Student: The starting design is an 80-residue minibinder against an ester cyclase from Pseudomonadota. How does it sit?

Target: MNSNDPKAVVERFNYEVIRDGNRACFEALMAPDFVNWSAPNEASRGAEAMWATFASVLRPAIADMEIHIHEQLCDGDKVTTRKSITGKHVGPLLGVDATGDDISIDVIDIVRIRDGQYVEHWGVNTLAAVVARLRERAVQPK

Starting binder: MNPSDIKDPEERKERIKELAEEFIEEIMEEAAKVLSEDQQKELKGILYAVFNLYSQEPDVTKDELRRSLRKTFREFLREQ

In silico complex, binder last:
């Protein structure tokens, strides 16, 4: 497998960076001019805010994290990925204390790859709906 | 003004952004008194990650946003 293949780069990011928290891999895969266009402002569009989302917000809250890549489509230098991030809710997540419930966050994103590195990212996900459901369960015991 | 009181989605989004930046600035002023420059950079990245995720919630209130950002700061300090 060509390590600079756009699909392989995105697979590596999902398994080694998102799931496993490999900082060295993250640094290797991020272009110095990377922009996350899904972020609301320029201060949050950089690589470090993306790292913090996984390393400091999601991973501490989700035990036994798994990434399920359902499909990837590649057109030129852009890779579209449809995936789910799953695990168990074991820590604070956007103001909701651990519930012990199963989490499944659905994601569709597009990444532009240049020379084996992430240069642009666009994405949508179901995190807000997941958190809303967890909040309801925290108030209403089963 | 609470973001949840604003009916126009684009106006609400801009208000959430204004509040988040205000609260993050307040936190970073406190952080500068006890954290190194590298720790401040790390904390700032985490605070913006939290803001990014909250900016996607349609019903977030001013108090919820402030509480979450300040809880993030307290947890960061405990881990140092």
């Amino acid at each position: 497998m060509n390590s600079n293949d756009p699909k392989a780069v995105v697979e590596r990011f999902n398994y080694e960076v998102i799931r496993d928290g490999n900082r060295a891999c993250f640094e290797a895969l991020m272009a110095p001019d990377f922009v996350n266009w899904s972020a609301p402002n320029e201060a949050s569009r950089g690589a470090e805010a993306m790292w913090a989302t996984f390393a400091s917000v999601l991973r501490p809250a989700i035990a036994d994290m798994e990434i399920h890549i359902h499909e990837q489509l590649c057109d030129g230098d852009k890779v579209t990925t449809r995936k789910s991030i799953t695990g168990k809710h074991v820590g604070p997540l956007l103001g909701v204390d651990a519930t012990g419930d199963d989490i499944s966050i659905d994601v569709i994103d597009i990444v532009r790859i240049r020379d084996g590195q992430y240069v642009e990212h666009w994405g949508v996900n179901t995190l807000a709906a997941v958190v809303a459901r967890l909040r309801e369960r925290a108030v209403q015991p089963k | 003004m609470n973001p949840s009181d604003i009916k126009d989605p684009e106006e609400r989004k801009e208000r959430i952004k204004e509040l988040a930046e205000e609260f993050i600035e307040e936190i970073m002023e406190e952080a500068a008194k006890v954290l190194s420059e590298d720790q401040q950079k790390e904390l700032k990245g985490i605070l913006y990650a939290v803001f990014n995720l909250y900016s996607q919630e349609p019903d977030v209130t001013k108090d919820e946003l402030r509480r979450s950002l300040r809880k993030t700061f307290r947890e960061f300090l405990r881990e140092q």

Tutor: Mostly on its second helix. Binder I46 and A49 lie against the target helix bearing A52, while binder Y48, F51, N52 and S55 line the target loop from A39 to S44. Binder L53 nestles among target T53, V57, L94 and L127, and binder Y54 hydrogen-bonds to target L94's backbone. Binder E21 hydrogen-bonds to target N41, and binder E57 and K71 form salt bridges with target R135 and D97. All structures and outcomes here are computed, with no measurement behind them.

Student: With that as our template, are binder edits K17->R and F51->G an upgrade?

Tutor: No, a predicted sideways move, so the template stays. Binder K17 only grazes the target loop, while F51 rests on target P40; neither replacement holds a contact. The hydrogen bond to target N41 also goes, so the contacts don't explain the tie.

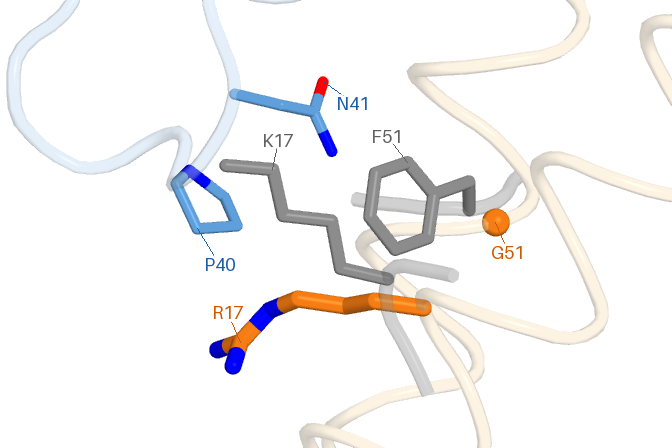
K17->R and F51->G near target P40 and N41, with old side chains gray, new ones orange and target residues blue. These views use one predicted model apiece and draw its polar contacts as dashes; a bond that most other predictions lack is treated as absent in the text.

Student: Should I expect N52->F with E75->W to boost binding?

Tutor: No, expect a decline, with no reliable bound structure. Binder N52 fits against target A39 and P40, whereas binder E75 has no lasting contact. A rigid ring may crowd that loop, but neither edit is isolated.

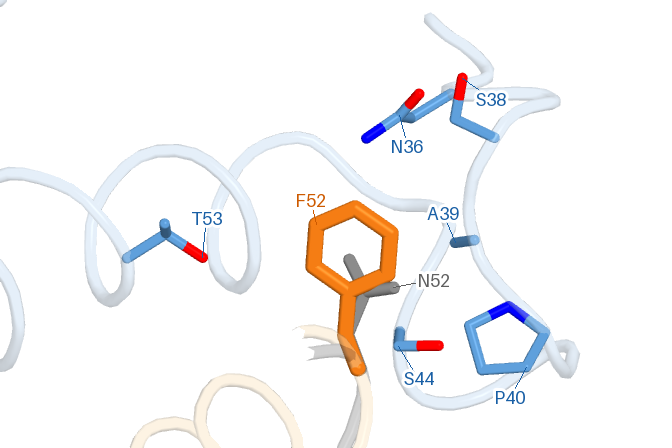
N52->F beside target A39, P40 and S44.

Student: Tell me if L53->F compromises binding.

Tutor: No, predicted binding is intact, though no better, so L53 stays. The ring keeps target L94 and L127 but trades target T53 and V57 for A128 and V131, and the salt bridge to target R135 disappears. Gains and losses may cancel.

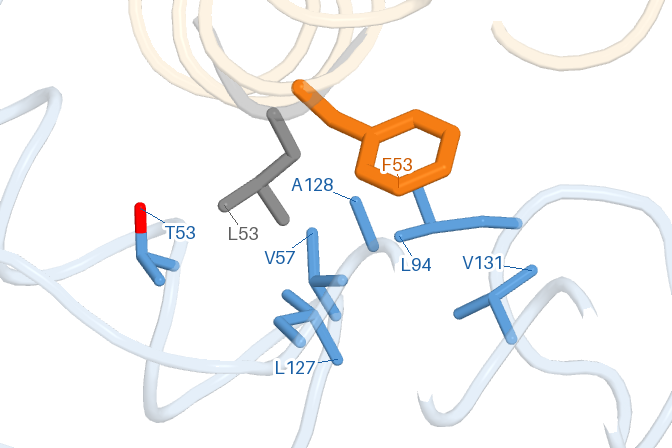
L53->F among target T53, V57, L94, L127, A128 and V131.

Student: If the template acquires N52->E and Y54->T, which way does binding move?

Tutor: Downward, in the prediction, and the binder's placement becomes uncertain. Threonine probably cannot reach target L94's backbone as tyrosine does, and glutamate brings charge beside nonpolar target A39 and P40. Either could be responsible.

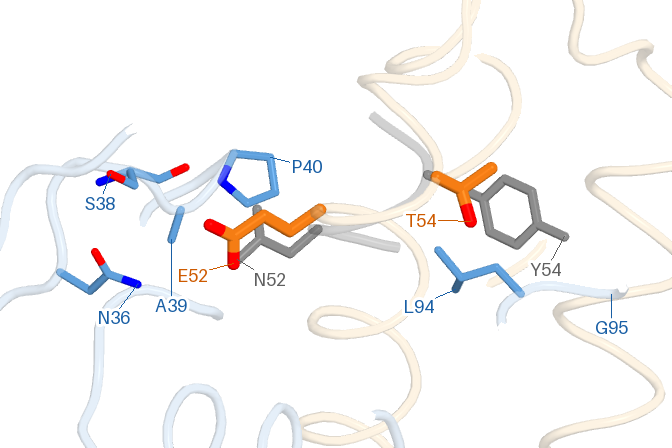
N52->E and Y54->T with target A39, P40, L94 and G95.

Student: Is A49->S with K71->H an upgrade?

Tutor: No, a predicted downgrade, without a dependable pose. Serine adds polarity where binder A49 meets target A52 and T53, and mostly neutral histidine is unlikely to preserve the salt bridge to target D97. Their effects can't be separated.

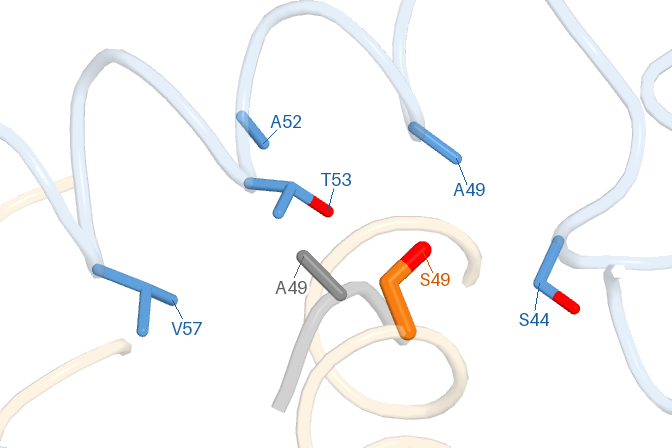
A49->S facing target A52 and T53.

Student: Should I expect a boost from G45->A?

Tutor: Yes, a boost is predicted, and A45 joins the template. Glycine only skims target A49 and A52, whereas alanine rests against target E48, and binder Y54 gains a hydrogen bond to target G95's backbone. The methyl plausibly fills a gap and steadies the binder's second helix.

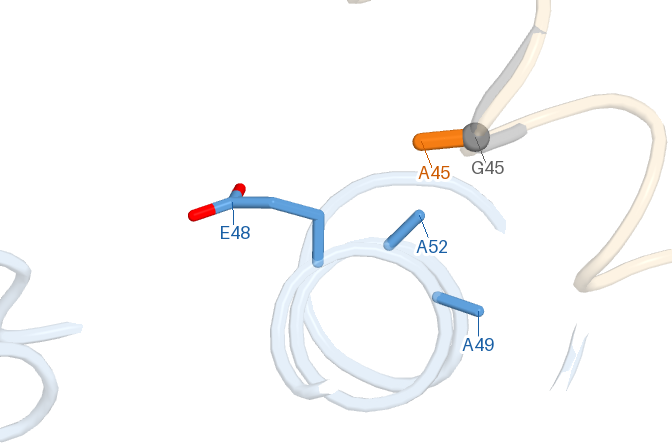
G45->A near target E48, A49 and A52.

Student: Does K17->V compromise binding?

Tutor: It doesn't; it strengthens predicted binding and is kept. On the binder's first helix, valine settles against target N41, which lysine merely brushes. That compact fit seems to outweigh binder I46 losing touch with target A52.

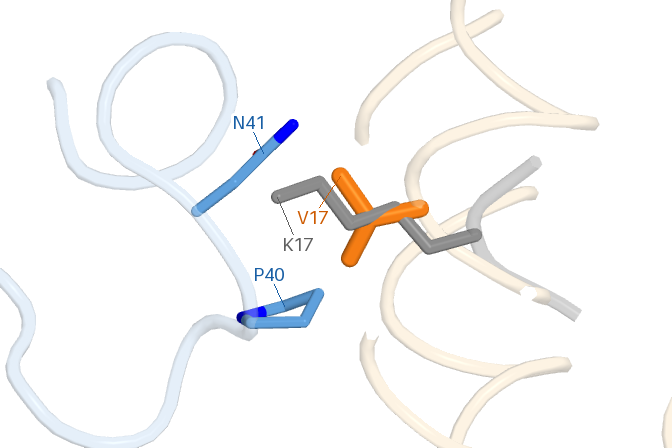
K17->V beside target P40 and N41.

Student: Suppose the template acquires K13->L and N52->M. Where does binding go?

Tutor: Probably nowhere; the prediction stays flat, and neither is kept. Binder position 13 goes from no stable contact to grazing target P40. Methionine retains asparagine's contacts with target A39 and P40 and adds target T53, suggesting room for a flexible chain.

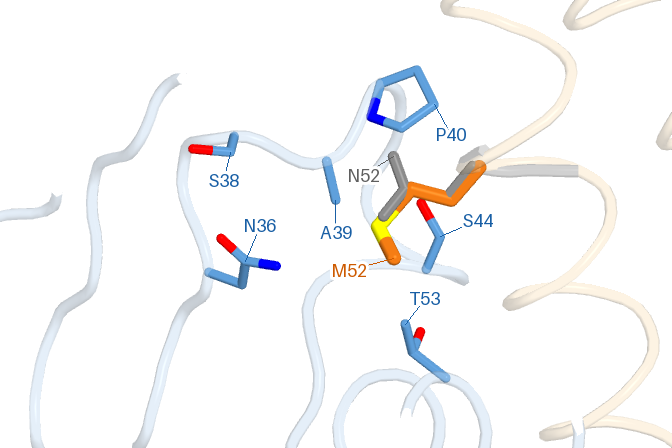
N52->M among target A39, P40 and T53.

Student: Is A49->R with L53->F an upgrade?

Tutor: No, a large predicted downgrade, with no trustworthy pose. L53->F alone is neutral on the starting template, which points to arginine. Its long, charged chain probably cannot fit where alanine meets target A52 and T53.

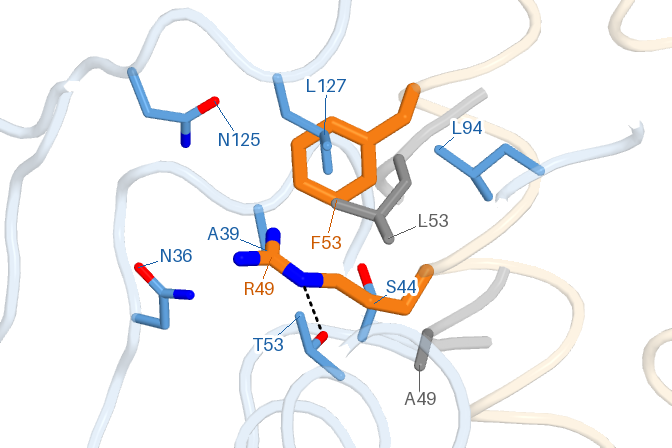
A49->R and L53->F with target S44, T53, L94 and L127.

Student: Should I expect Q56->Y with E57->L to boost binding?

Tutor: Yes, a boost is predicted, and both enter the template. Glutamine hardly reaches target N125 and A128, while tyrosine hydrogen-bonds to target S38's backbone. In the adjoining binder loop, leucine exchanges the salt bridge with target R135 for nonpolar contact with target L94 and A128. Binder F51 also gains target N41, and binder K71 loses its bridge. Covering the hydrophobic patch may help, but neither edit is isolated.

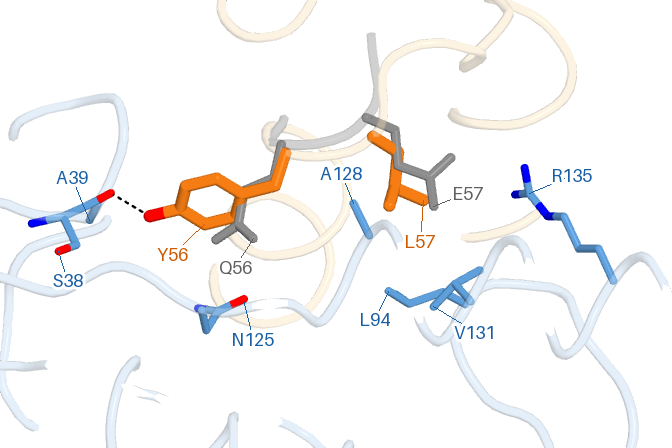
Q56->Y and E57->L with target S38, L94, A128 and R135.

Student: Tell me if Y54->L compromises binding.

Tutor: Yes, predicted binding is compromised. Leucine still touches target L94 but has no hydroxyl for the backbone of target L94 and G95. The template's hydrogen bonds from binder N52 to target S44 also vanish. Hydrophobic contact alone seems insufficient here.

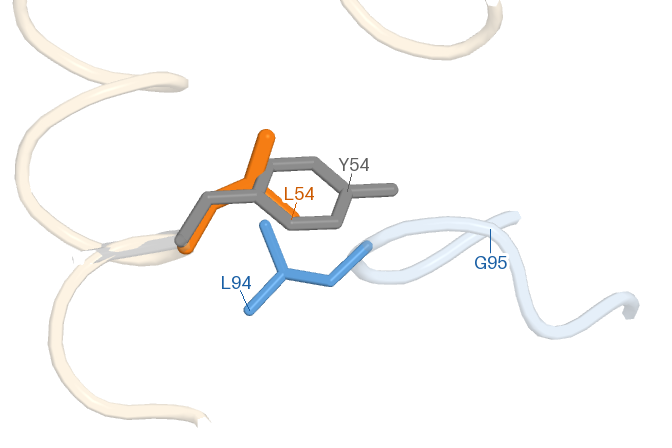
Y54->L beside target L94 and G95.

Student: If the template acquires L57->V, which way does binding move?

Tutor: Downward, by prediction. Leucine lies against target L94 and A128, whereas the shorter valine only skims them, so reach probably matters. Contacts with target N41 and S44 are lost too.

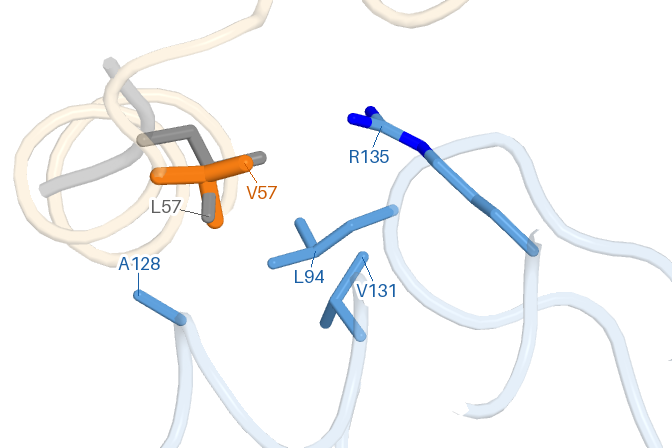
L57->V near target L94, A128, V131 and R135.

Student: Is the mutant with Y54->Q and Y56->F an upgrade?

Tutor: No, a predicted downgrade. Binder Q54 loses the backbone hydrogen bonds to target L94 and G95, and binder F56 loses that to target S38. Both make only glancing contact, and either loss could matter.

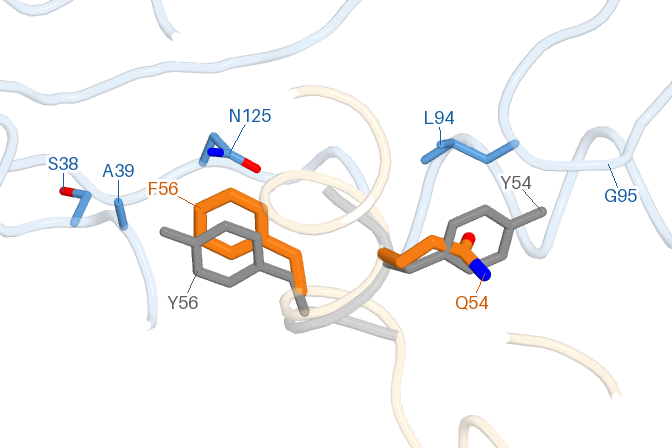
Y54->Q and Y56->F with target S38, L94 and G95.

Student: Should I expect a boost from K13->L with S55->M?

Tutor: No, expect a steep decline. Binder K13 now rests on target P40, which leucine scarcely reaches. Methionine touches that proline as serine does, but binder F51 loses target N41. Bulk at binder position 55 may displace the loop, though losing the lysine could contribute.

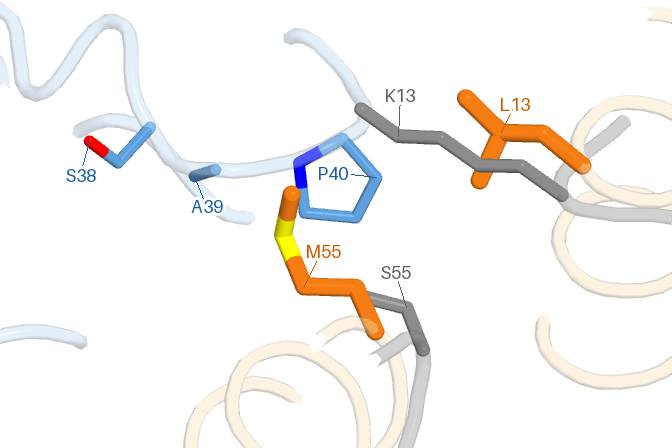
K13->L and S55->M around target S38, A39 and P40.

Student: Does K71->Q compromise binding?

Tutor: No, predicted binding is intact, and the template is unchanged. On the binder's third helix, K71 has already lost its bridge to target D97, and glutamine finds no partner either.

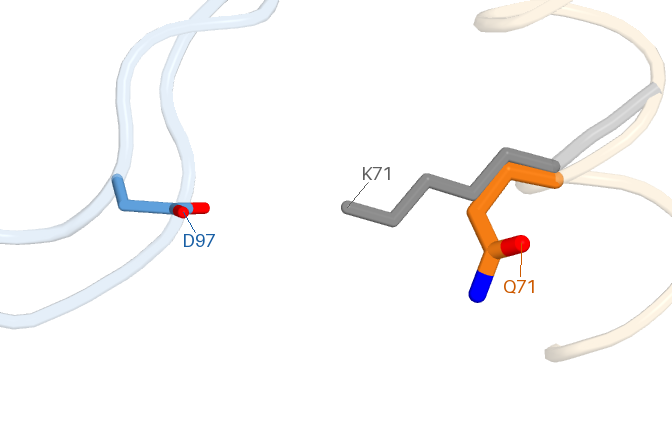
K71->Q with target D97.

Student: Suppose the template acquires I46->N and Y56->Q. Where does binding go?

Tutor: Upward, in the prediction, and both carry forward. Binder N46 replaces isoleucine's packing against target S56 with a hydrogen bond, a natural match for serine. Binder Q56 gives up the bond to target S38 and only brushes target N125, L127 and A128. The tyrosine therefore looks dispensable, though neither edit can claim the gain alone.

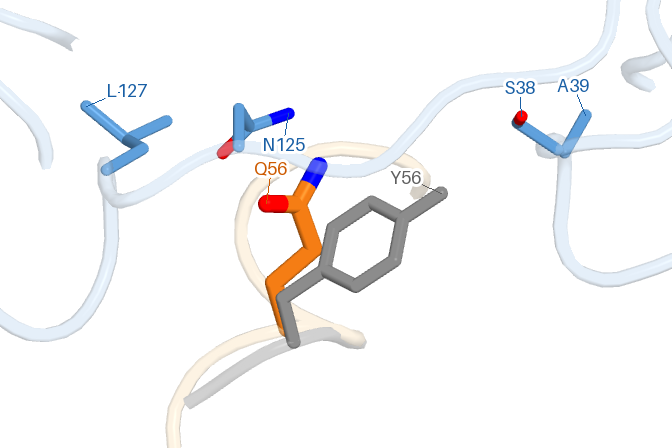
Y56->Q near target S38, N125 and L127.

Student: Is Y48->M with A49->L an upgrade?

Tutor: No, a large predicted downgrade, leaving no credible bound arrangement. The mutant removes the ring lying on target A43 and S44 and adds bulk against target A52 and T53. Crowding is plausible, as with A49->R, but the missing ring may matter too.

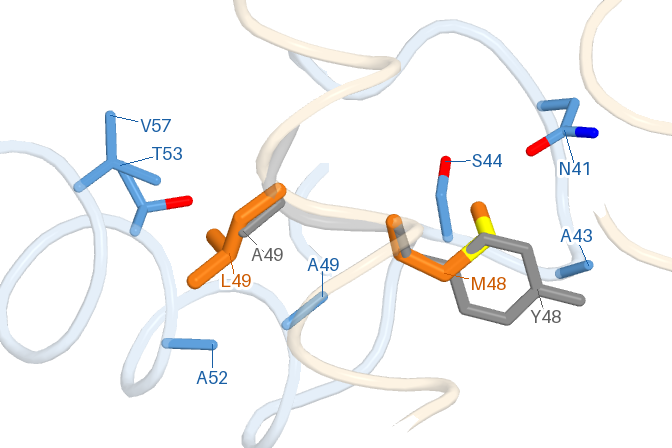
Y48->M and A49->L laid onto the earlier design's pose, with target A43, S44, A52 and T53.

Student: Should I expect S55->K with Q56->L to boost binding?

Tutor: No, expect a sharp decline. Lysine still meets target P40, and leucine, like glutamine, hardly engages. However, binder K13 and V17 lose their hold on the target loop at P40 and N41. Alongside S55->M, this suggests binder position 55 needs to be small, although both come paired with other edits.

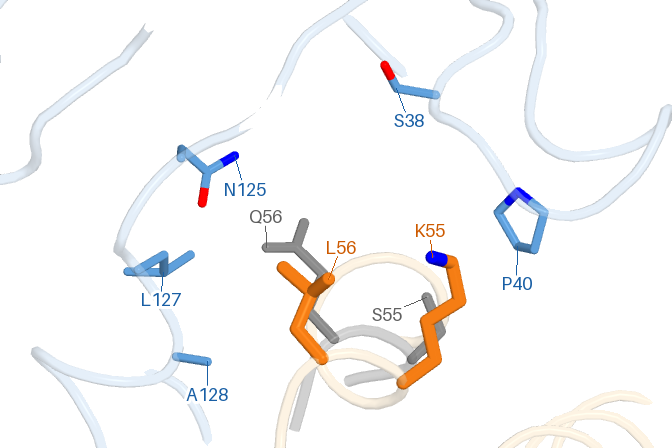
S55->K and Q56->L with target P40, N125 and A128.

Student: Tell me if F51->M with Q56->M compromises binding.

Tutor: It doesn't; it strengthens predicted binding, and both are kept. Binder M56 settles onto target L127, which glutamine only grazes. Binder M51 sits more loosely than phenylalanine against target P40, N41 and S44, and binder N46 loses its hydrogen bond. The new hydrophobic contact may outweigh these losses, but its effect isn't isolated.

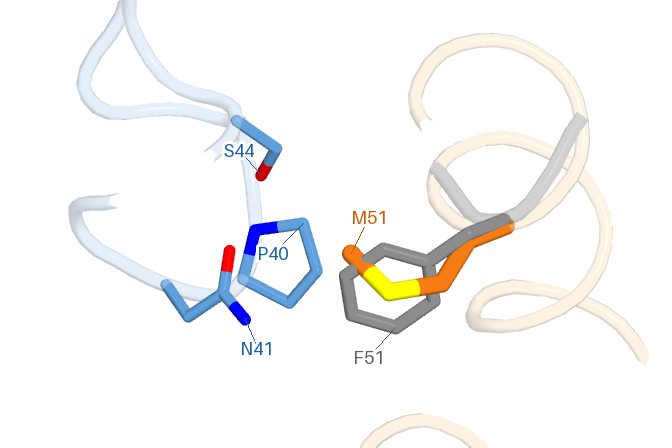
F51->M beside target P40, N41 and S44.

Student: Which design is best overall?

Tutor: That mutant, which is predicted to bind far better than the start. It carries K17->V, G45->A, I46->N, F51->M, Q56->M and E57->L.

Final binder: MNPSDIKDPEERKERIVELAEEFIEEIMEEAAKVLSEDQQKELKANLYAVMNLYSMLPDVTKDELRRSLRKTFREFLREQ

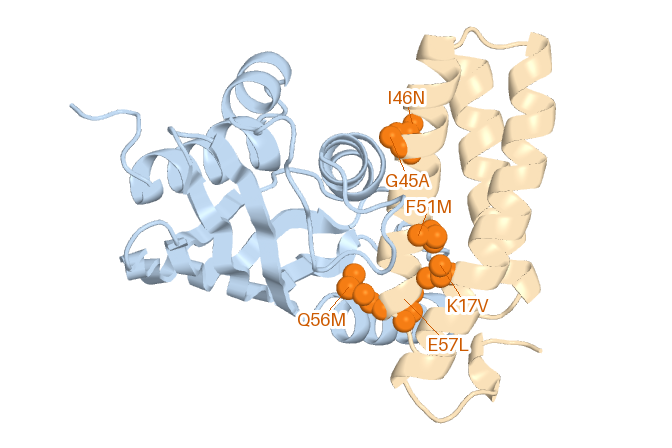
The final complex, with the target pale blue, the binder pale orange and side chains that differ from the start as orange spheres.

Student: What does this target want from a binder?

Tutor: The predictions favor a close-fitting helix with small residues at its tight spots: alanine at binder positions 45 and 49 against the target helix, and serine at 55 against target P40. Around that proline's loop, they favor compact binder V17, supported by K13 and aromatic Y48, with binder E21 and N52 hydrogen-bonding to target N41 and S44.

The target's hydrophobic patch of L94, L127, A128 and V131 suits nonpolar chains with enough reach, here binder L53, M56 and L57. Binder Y54 supplies both packing and hydrogen bonds to the neighboring target backbone, while acidic binder D59 and E64 pair with target R135. Binder positions 51 and 71 appear more forgiving. The predictions argue against shortening binder L57, replacing Y54 and, on the evidence of paired edits, putting bulk at 49 or 55 or a ring or negative charge at 52.